# A nanobody against a DUF5348 protein: reading an interface change by change

Our target is a DUF5348 domain-containing protein from Clostridia; the sequence shown may be one domain of it.

Target sequence: MEYKEGRLGYNRKNDRYGLLVTDLWEIDGFSCGNRLQVEINGEWVDTHMEMDWSTGKGIWYLTGTDLKGSALENKRVRVLRDR

The site mixes strand and loop. Asp15, Arg16, Met51 and Trp60 sit in strands; Lys13, Asn14, Cys32 and the run from Trp53 to Gly58 sit in loops. So there is an aromatic, greasy side, a charged side and a flexible loop.

The binder is a nanobody, numbered sequentially along the chain shown.

Starting binder: QVKLEESGGGSVQTGGSLRLTCAASGRSFSDFNMGWFRQAPGKEREFVSGITSSDGMTGYADSVKGRFTISRDNAKNTVDLQMNSLKPEDTAIYYCAAINRGSFDFIPEEILYWGQGTQVTVSS

The two are predicted to dock like this:
Amino acid sequence: MEYKEGRLGYNRKNDRYGLLVTDLWEIDGFSCGNRLQVEINGEWVDTHMEMDWSTGKGIWYLTGTDLKGSALENKRVRVLRDR
Amino acid sequence: QVKLEESGGGSVQTGGSLRLTCAASGRSFSDFNMGWFRQAPGKEREFVSGITSSDGMTGYADSVKGRFTISRDNAKNTVDLQMNSLKPEDTAIYYCAAINRGSFDFIPEEILYWGQGTQVTVSS
């Protein structure tokens, strides 16, 4: 399996966190349900992007982790390459 | 230039259901992410639910999750809130709201348009 690896960055154009590879948008914004892996304590953890809208303010988070909102910035992530 | 009008409010007993509809006129509501707020007597207006224009993503306040369902109909230029398993705590004036489709923040500085409100009363 091949992965596209980079960092999460907040994209002001669409109010989403996207995948940056060498400071270029490989994915300009993740949608709810999009699957990815995040590095936590040296291990790649399976997760997906979701939005907590319970307060009316959209807060992005990675399921099964403590990472939400600005804590997502600059986290190491990877996605499977399209086939 | 956009007008939002709510309908479907009324009185119902605990455990009952109501369906609210918000109709938009003026610009196509596909330009907006749409949401519902409510305001109970003596309380501040609070977020209930939201739905995006582009991908139909939905969100709900914890107090209504699993009981309320938001949906939209682009052909009718409407957004609905199906309210099931209603409780006395759901008694409020319900307001339709619009934000820019590029925003996910239903907060005062981002609300572009409000509806006039429709009363929902849930009796014991």

Three regions matter: framework residue Phe47, CDR2 (around 50 to 59) and CDR3 (around 100 to 107). At the start, Phe47 packs on the target's Ser54, Thr55 and Gly56, while Met57 and Phe104 reach its greasy side.

Structures and binding changes here are all computed predictions; no experiment has confirmed them. Each variant is compared with the reference, the best design so far.

## 1. Glycine 102 to asparagine, aspartate 105 to serine

Both changes are in CDR3. Gly102 lightly touches the target's Asn14 and Asp15. Asp105 packs on Lys57, forms a salt bridge with it, and hydrogen-bonds to the backbone of Gly58.

This variant is thought to leave the binder better able to bind the target, so both changes carry forward. Asn102 grazes Lys13, Asn14 and Asp15; Ser105 only brushes Asp15, Gly56 and Lys57. The contacts don't explain the gain, since a salt bridge is lost.

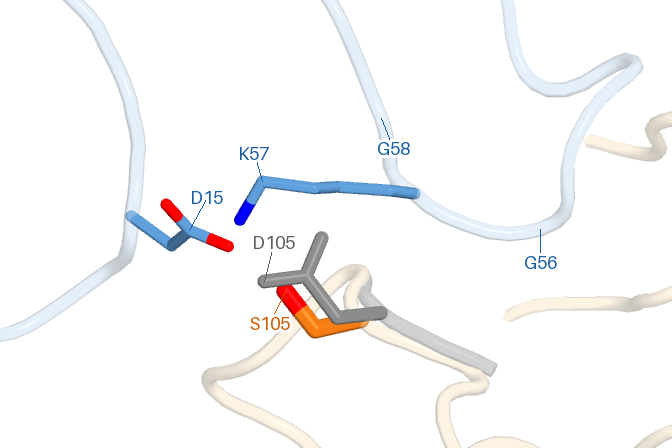
Aspartate 105 to serine, old side chain gray and new one orange, with target residues Asp15, Gly56, Lys57 and Gly58 in blue. In every panel, a dashed line is a polar contact in that particular model; the text counts only contacts that most of the models share.

## 2. Threonine 52 to valine, asparagine 102 to proline

Thr52, in CDR2, packs on the target's Trp53. Asn102 has its light touch on Lys13, Asn14 and Asp15.

Swap in valine and proline and the binder ends up, by prediction, far weaker. The reference stays. Val52 still packs on Trp53 and Pro102 packs on Asn14, but Phe47 loses Ser54. Proline stiffens the chain, which may disturb the loop.

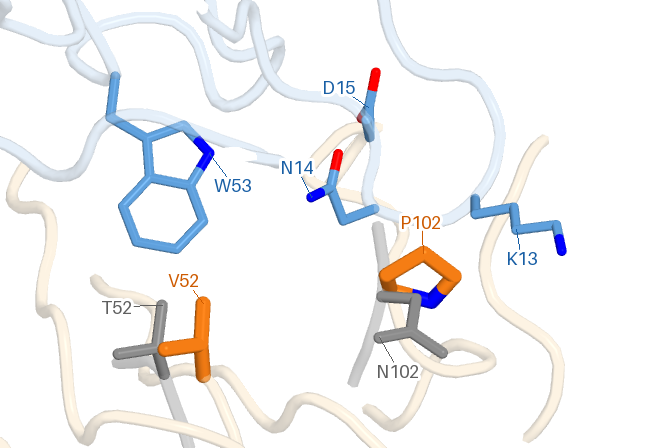
Asparagine 102 to proline and threonine 52 to valine, with target residues Lys13, Asn14, Asp15 and Trp53.

## 3. Aspartate 55 to asparagine, phenylalanine 104 to leucine

Asp55, in CDR2, forms a salt bridge with the target's Arg16. Phe104, in CDR3, packs on Asp15, Arg16, Met51, Trp53 and Trp60, and its backbone hydrogen-bonds to Asp15, Trp53 and Gly58.

Built from the reference, this variant is predicted to be the weaker binder toward the target, and it is set aside. Asn55 merely brushes Arg16. Leu104 keeps the backbone bonds but no longer packs on Arg16 or Met51. Asparagine has no charge to pair with arginine, which probably contributes.

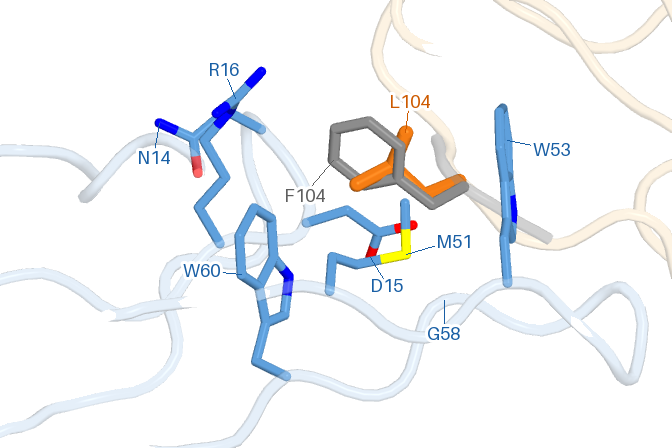
Phenylalanine 104 to leucine, with target residues Asn14, Asp15, Arg16, Met51, Trp53, Gly58 and Trp60.

## 4. Threonine 58 to isoleucine, phenylalanine 104 to tyrosine

Thr58, in CDR2, lightly touches the target's Trp53. Phe104 is the broad aromatic contact just described.

The interface with isoleucine 58 and tyrosine 104 is likely about equal to that of the reference, which stays as it was. Ile58 touches Trp53 just as lightly. Tyr104 keeps the packing and backbone bonds and adds a hydrogen bond to Arg16, while Ser105 gains one to Asp15. Perhaps the added polar contacts are offset by a cost the contacts don't show.

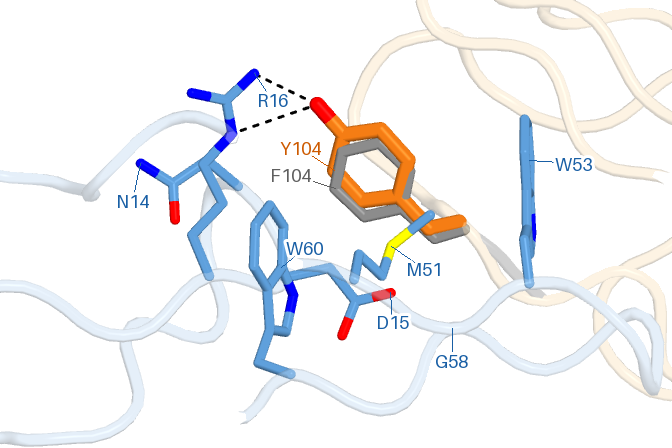
Phenylalanine 104 to tyrosine, with target residues Asn14, Asp15, Arg16, Met51, Trp53, Gly58 and Trp60.

## 5. Isoleucine 51 to phenylalanine, serine 103 to aspartate

Ile51, in CDR2, grazes the target's Trp53. Ser103, in CDR3, grazes Asp15.

The binder with these two changes is predicted to underperform the reference by a wide margin, and neither is kept. Phe51 still only grazes Trp53. Asp103 sits close to Asp15, and two negative charges repel, a likely part of the problem. Phe47 also loses Ser54, and Met57 loses Met51.

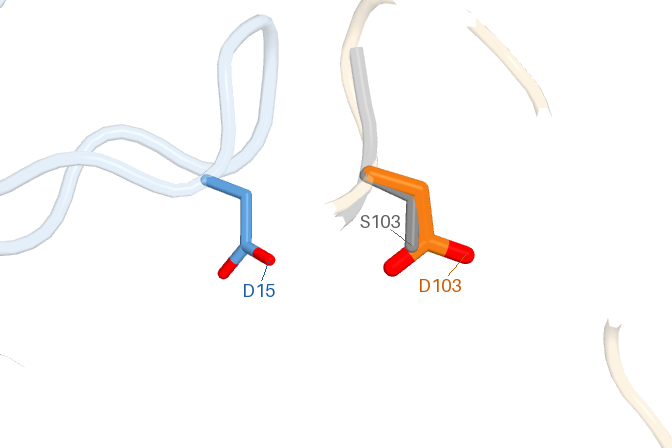
Serine 103 to aspartate, with target residue Asp15.

## 6. Glycine 59 to proline, phenylalanine 106 to tyrosine

Gly59, in CDR2, lightly touches the target's Trp53. Phe106, in CDR3, packs on Trp53 and Gly56 and shares a backbone-to-backbone hydrogen bond with Gly56.

Expected effect on affinity: strongly detrimental. The reference holds. Pro59 now packs on Trp53, but Tyr106 keeps only Trp53, losing Gly56 and the backbone bond. Phe47 loses Ser54, Thr55 and Gly56 altogether. Rigid proline may have shifted the fit, though the pair can't be separated.

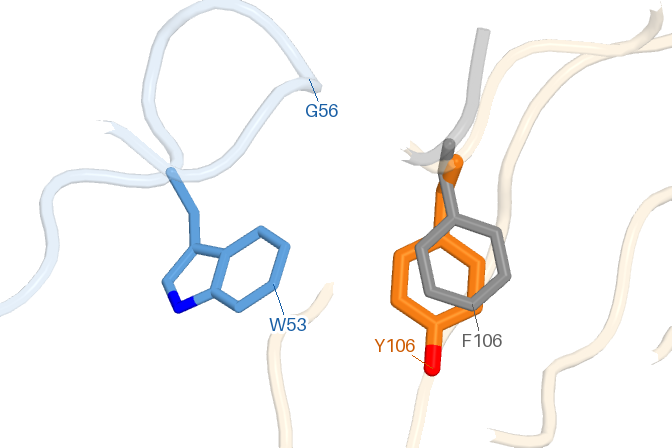
Phenylalanine 106 to tyrosine, with target residues Trp53 and Gly56.

## 7. Aspartate 55 to glutamate, phenylalanine 106 to alanine

Asp55 holds its salt bridge to the target's Arg16; Phe106 has its packing on Trp53 and Gly56 and its backbone bond to Gly56.

This variant is thought to leave the binder far less able to bind the target, and the reference is unchanged. The model settles on no reliable placement, so there are no new contacts to read. Alanine is much smaller than phenylalanine and would fill less of the space beside Trp53.

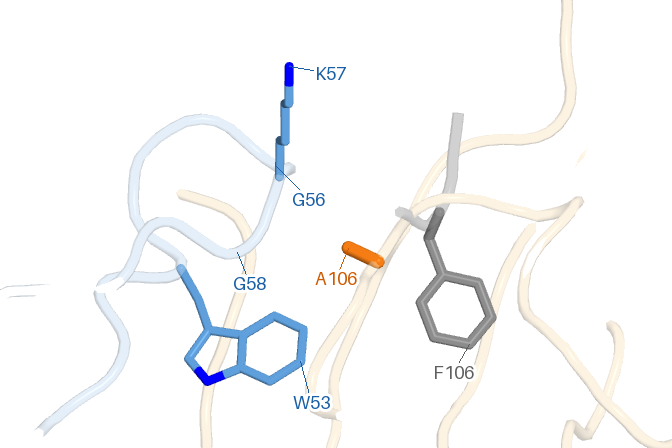
Phenylalanine 106 to alanine, with target residues Trp53, Gly56, Lys57 and Gly58.

## 8. Serine 54 to aspartate, phenylalanine 106 to leucine

Ser54, in CDR2, lightly touches the target's Arg16. Phe106 is still the residue against Trp53 and Gly56.

Swap in aspartate and leucine and the binder ends up, by prediction, stronger. Both changes join the reference. Leu106 keeps the packing and the backbone bond; Asp54 makes no steady contact. A negative charge in the neighborhood of Arg16 may help at a distance, but the contacts alone don't settle it.

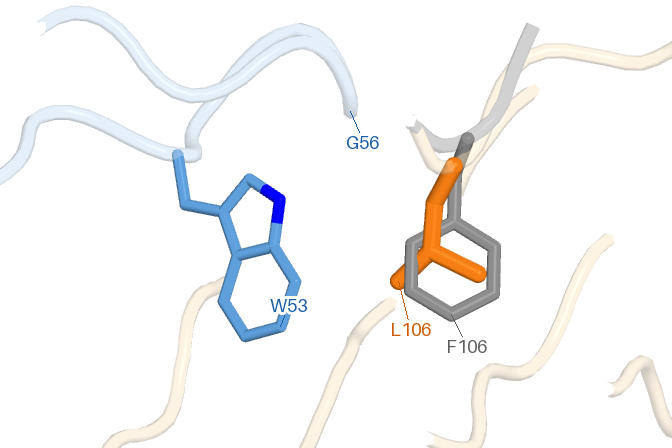
Phenylalanine 106 to leucine, with target residues Trp53 and Gly56.

## 9. Aspartate 55 to glutamine, glycine 59 to tyrosine

Asp55 pairs with the target's Arg16, and Gly59 lightly touches Trp53.

Built from the reference, this variant is predicted to be much the weaker binder toward the target, and it goes no further. No dependable pose emerges, so the new contacts are unknown. Glutamine lacks the charge for a salt bridge, and tyrosine brings bulk where glycine had none; either could matter.

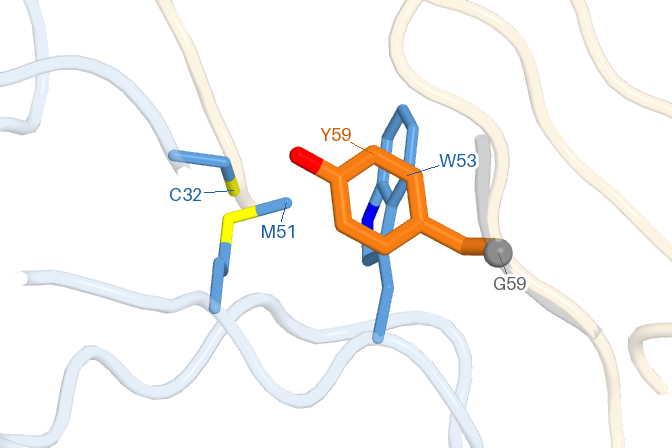
Glycine 59 to tyrosine, laid onto the earlier design's pose, with target residues Cys32, Met51 and Trp53.

## 10. Phenylalanine 104 to aspartate, leucine 106 to isoleucine

Phe104 packs across the target's Asp15, Arg16, Met51, Trp53 and Trp60. Leu106 packs on Trp53 and Gly56.

The interface with aspartate 104 and isoleucine 106 is likely far worse than that of the reference, which remains in place. The binding mode is left unresolved. Aspartate replaces a large aromatic with a small charged group, a poor match for Met51 and the tryptophans.

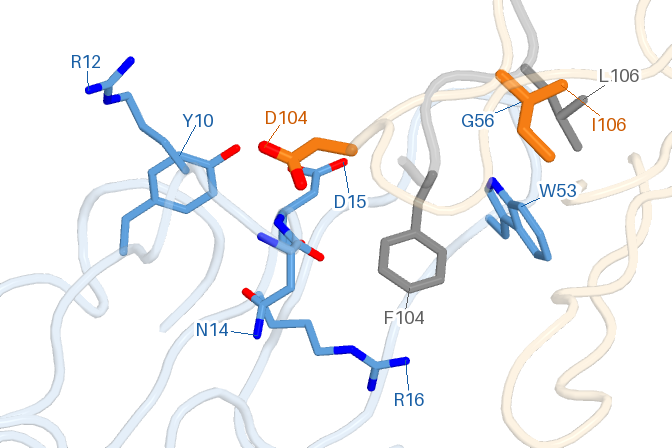
Phenylalanine 104 to aspartate and leucine 106 to isoleucine, laid onto the earlier design's pose, with target residues Tyr10, Arg12, Asn14, Asp15, Arg16, Trp53 and Gly56.

## 11. Glycine 50 to glutamate, phenylalanine 104 to tyrosine

Gly50, in CDR2, lightly touches the target's Trp53. Phe104 keeps its broad packing.

The binder with these changes is predicted to fall far short of the reference, so neither is adopted. Again the pose is unreliable. Glutamate puts a bulky charge where glycine had no side chain, a plausible source of trouble, but the pairing leaves the cause open.

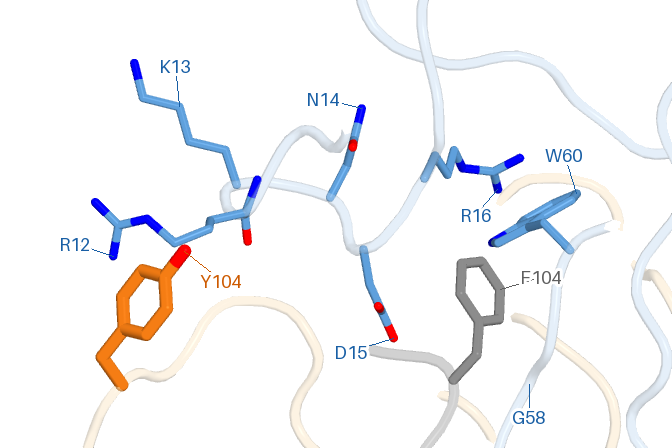
Phenylalanine 104 to tyrosine, laid onto the earlier design's pose, with target residues Arg12, Lys13, Asn14, Asp15, Arg16, Gly58 and Trp60.

## 12. Threonine 52 to methionine, methionine 57 to lysine

Thr52 packs on the target's Trp53. Met57, also in CDR2, packs on Cys32, Met51 and Trp60.

Expected effect on affinity: severely detrimental. The reference stands. The model can't place this variant with confidence. Lysine carries a positive charge into a largely greasy pocket that suits methionine, which probably hurts.

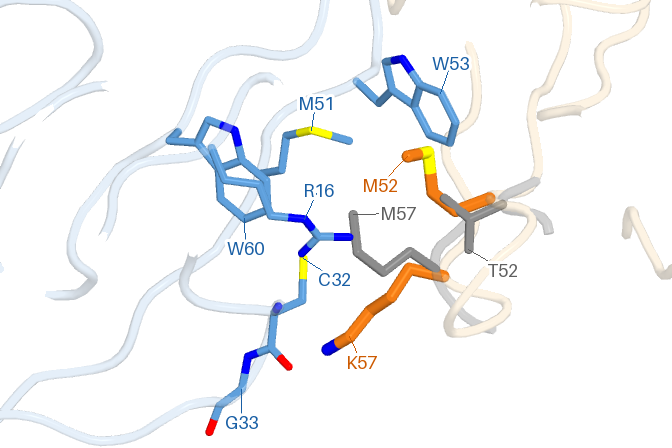
Methionine 57 to lysine and threonine 52 to methionine, laid onto the earlier design's pose, with target residues Arg16, Cys32, Gly33, Met51, Trp53 and Trp60.

## 13. Phenylalanine 104 to tyrosine, leucine 106 to phenylalanine

Phe104 and Leu106 are the two main CDR3 packing residues, and the second change restores the starting residue at 106.

This variant is thought to leave the binder far less able to bind the target, and the reference is kept. Yet Tyr104 retains its contacts and adds a hydrogen bond to Arg16, and Phe106 retains the contacts of Leu106. Only Met57's packing on Trp60 disappears. That seems too little to explain so large a drop.

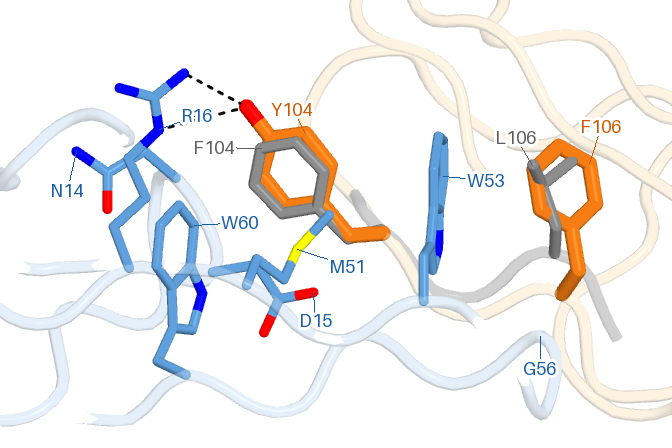
Phenylalanine 104 to tyrosine and leucine 106 to phenylalanine, with target residues Asn14, Asp15, Arg16, Met51, Trp53, Gly56 and Trp60.

## 14. Threonine 52 to methionine, methionine 57 to glycine, asparagine 102 to glutamine, phenylalanine 104 to valine

Thr52 packs on the target's Trp53; Met57 on Cys32, Met51 and Trp60; Asn102 grazes Lys13, Asn14 and Asp15; Phe104 covers the aromatic side.

Swap in all four and the binder ends up, by prediction, far weaker. None is retained. Met52 still packs on Trp53 and Gln102 packs on Asn14, but Gly57 only grazes Trp53. Val104 keeps its backbone bonds and gains Gly58 while losing Arg16 and Trp60. Asp55's salt bridge also goes. Lost greasy surface at 57 and 104 is a likely contributor.

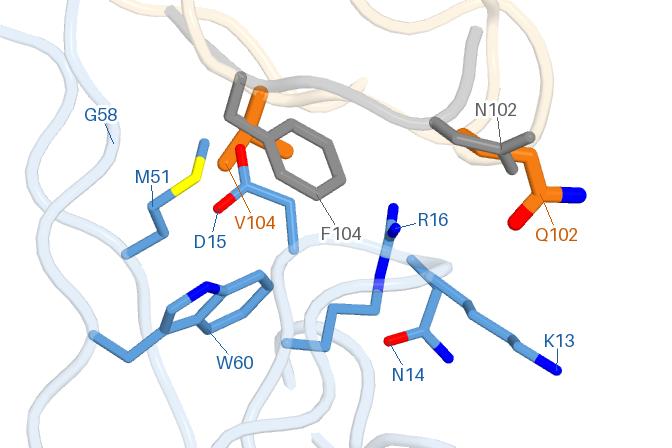
Phenylalanine 104 to valine and asparagine 102 to glutamine, with target residues Lys13, Asn14, Asp15, Arg16, Met51, Gly58 and Trp60.

## 15. Glycine 50 to threonine, leucine 106 to valine

Gly50 grazes the target's Trp53; Leu106 packs on Trp53 and Gly56.

Built from the reference, this variant is predicted to be much the weaker binder toward the target, and the reference doesn't move. No trustworthy pose comes back. Valine is smaller than leucine and threonine larger than glycine, so either size change might upset the fit near Trp53.

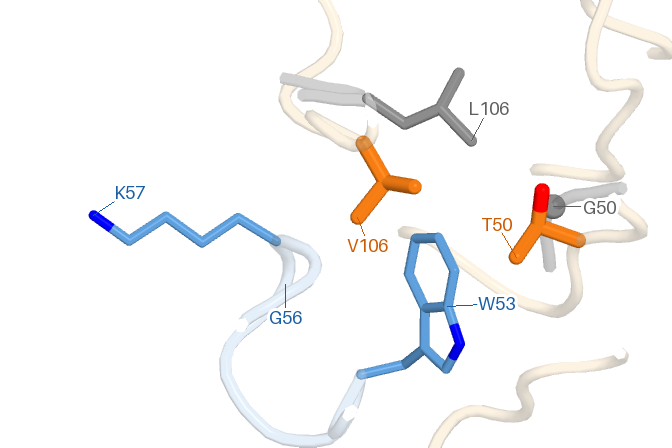
Leucine 106 to valine and glycine 50 to threonine, with target residues Trp53, Gly56 and Lys57.

## 16. Threonine 52 to serine, asparagine 100 to aspartate, arginine 101 to lysine, isoleucine 107 to valine

Thr52 packs on the target's Trp53. Asn100 and Arg101, in CDR3, have no steady target contact. Ile107, also in CDR3, grazes Gly56 and Lys57.

The interface with these four changes is likely better than that of the reference, and all four carry forward. Ser52 only grazes Trp53, Val107 only Lys57, and residues 100 and 101 still touch nothing steadily. Asn102 now packs on Asn14, while Met57 loses Met51. These mixed contacts don't explain the gain, and no single change can claim it.

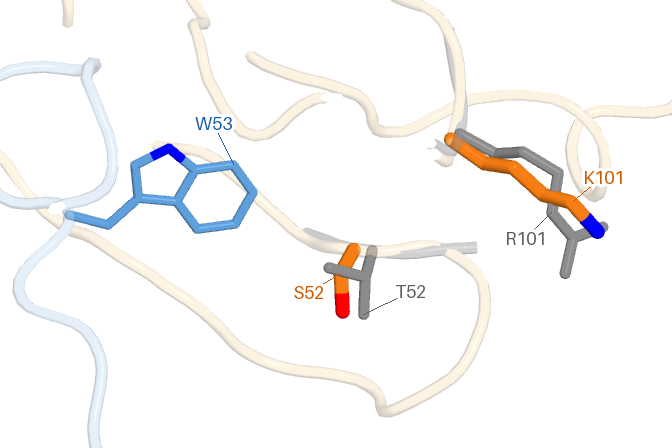
Threonine 52 to serine and arginine 101 to lysine, with target residue Trp53.

## 17. Isoleucine 51 to arginine, glycine 59 to leucine, phenylalanine 104 to leucine, leucine 106 to histidine

Ile51 and Gly59 lightly touch the target's Trp53. Phe104 and Leu106 supply the main CDR3 packing.

The binder with these changes is predicted to underperform the reference badly, and all four are dropped. There is no reliable pose to inspect. Histidine is more polar than leucine and arginine adds charge, both doubtful beside Trp53, but four changes at once hide the cause.

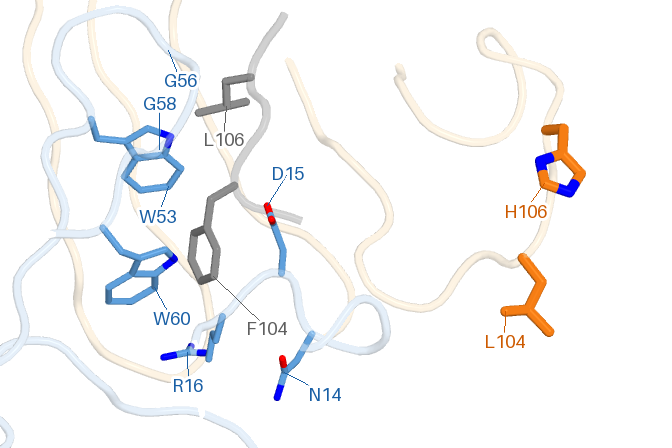
Phenylalanine 104 to leucine and leucine 106 to histidine, laid onto the earlier design's pose, with target residues Asn14, Asp15, Arg16, Trp53, Gly56, Gly58 and Trp60.

## Where the design ends

The overall best is the variant with serine 52, aspartate 100, lysine 101 and valine 107, added to asparagine 102, serine 105, aspartate 54 and leucine 106. It is predicted to bind far better than the starting design.

Final binder: QVKLEESGGGSVQTGGSLRLTCAASGRSFSDFNMGWFRQAPGKEREFVSGISSDDGMTGYADSVKGRFTISRDNAKNTVDLQMNSLKPEDTAIYYCAAIDKNSFSLVPEEILYWGQGTQVTVSS

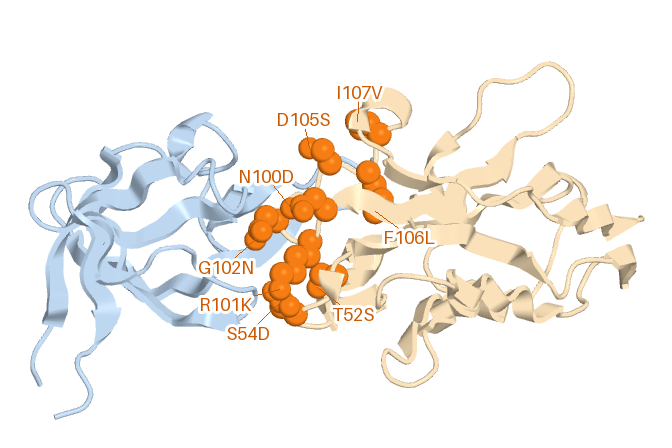
The whole final complex, target pale blue and binder pale orange, with side chains that differ from the start as orange spheres.

## What this target wants from a binder

The predictions favor a large aromatic at 104, against the target's Asp15, Arg16, Met51, Trp53 and Trp60. Phenylalanine stays throughout. Tyrosine holds level once but appears in two much weaker variants, and leucine, valine and aspartate appear only in weaker ones, always with other changes.

At 106, they favor leucine, packed on Trp53 and Gly56. At 57, they favor methionine near Cys32 and Trp60; lysine and glycine both arrive in much weaker variants. Phe47, never changed, covers Ser54 to Gly56, and its contacts are worth protecting.

Asp55 is best left as it is: asparagine, glutamate and glutamine all come with predicted losses, though never alone. At 102, asparagine is favored over proline or glutamine, with the same caution. Small residues look safest at 50 and 59, where every larger replacement sits in a much weaker variant.

What to avoid is a negative charge beside Asp15, or charge in the greasy surface around Met51, Trp53 and Trp60. And contacts are only a guide: the salt bridge to Lys57 was given up in a variant predicted to improve.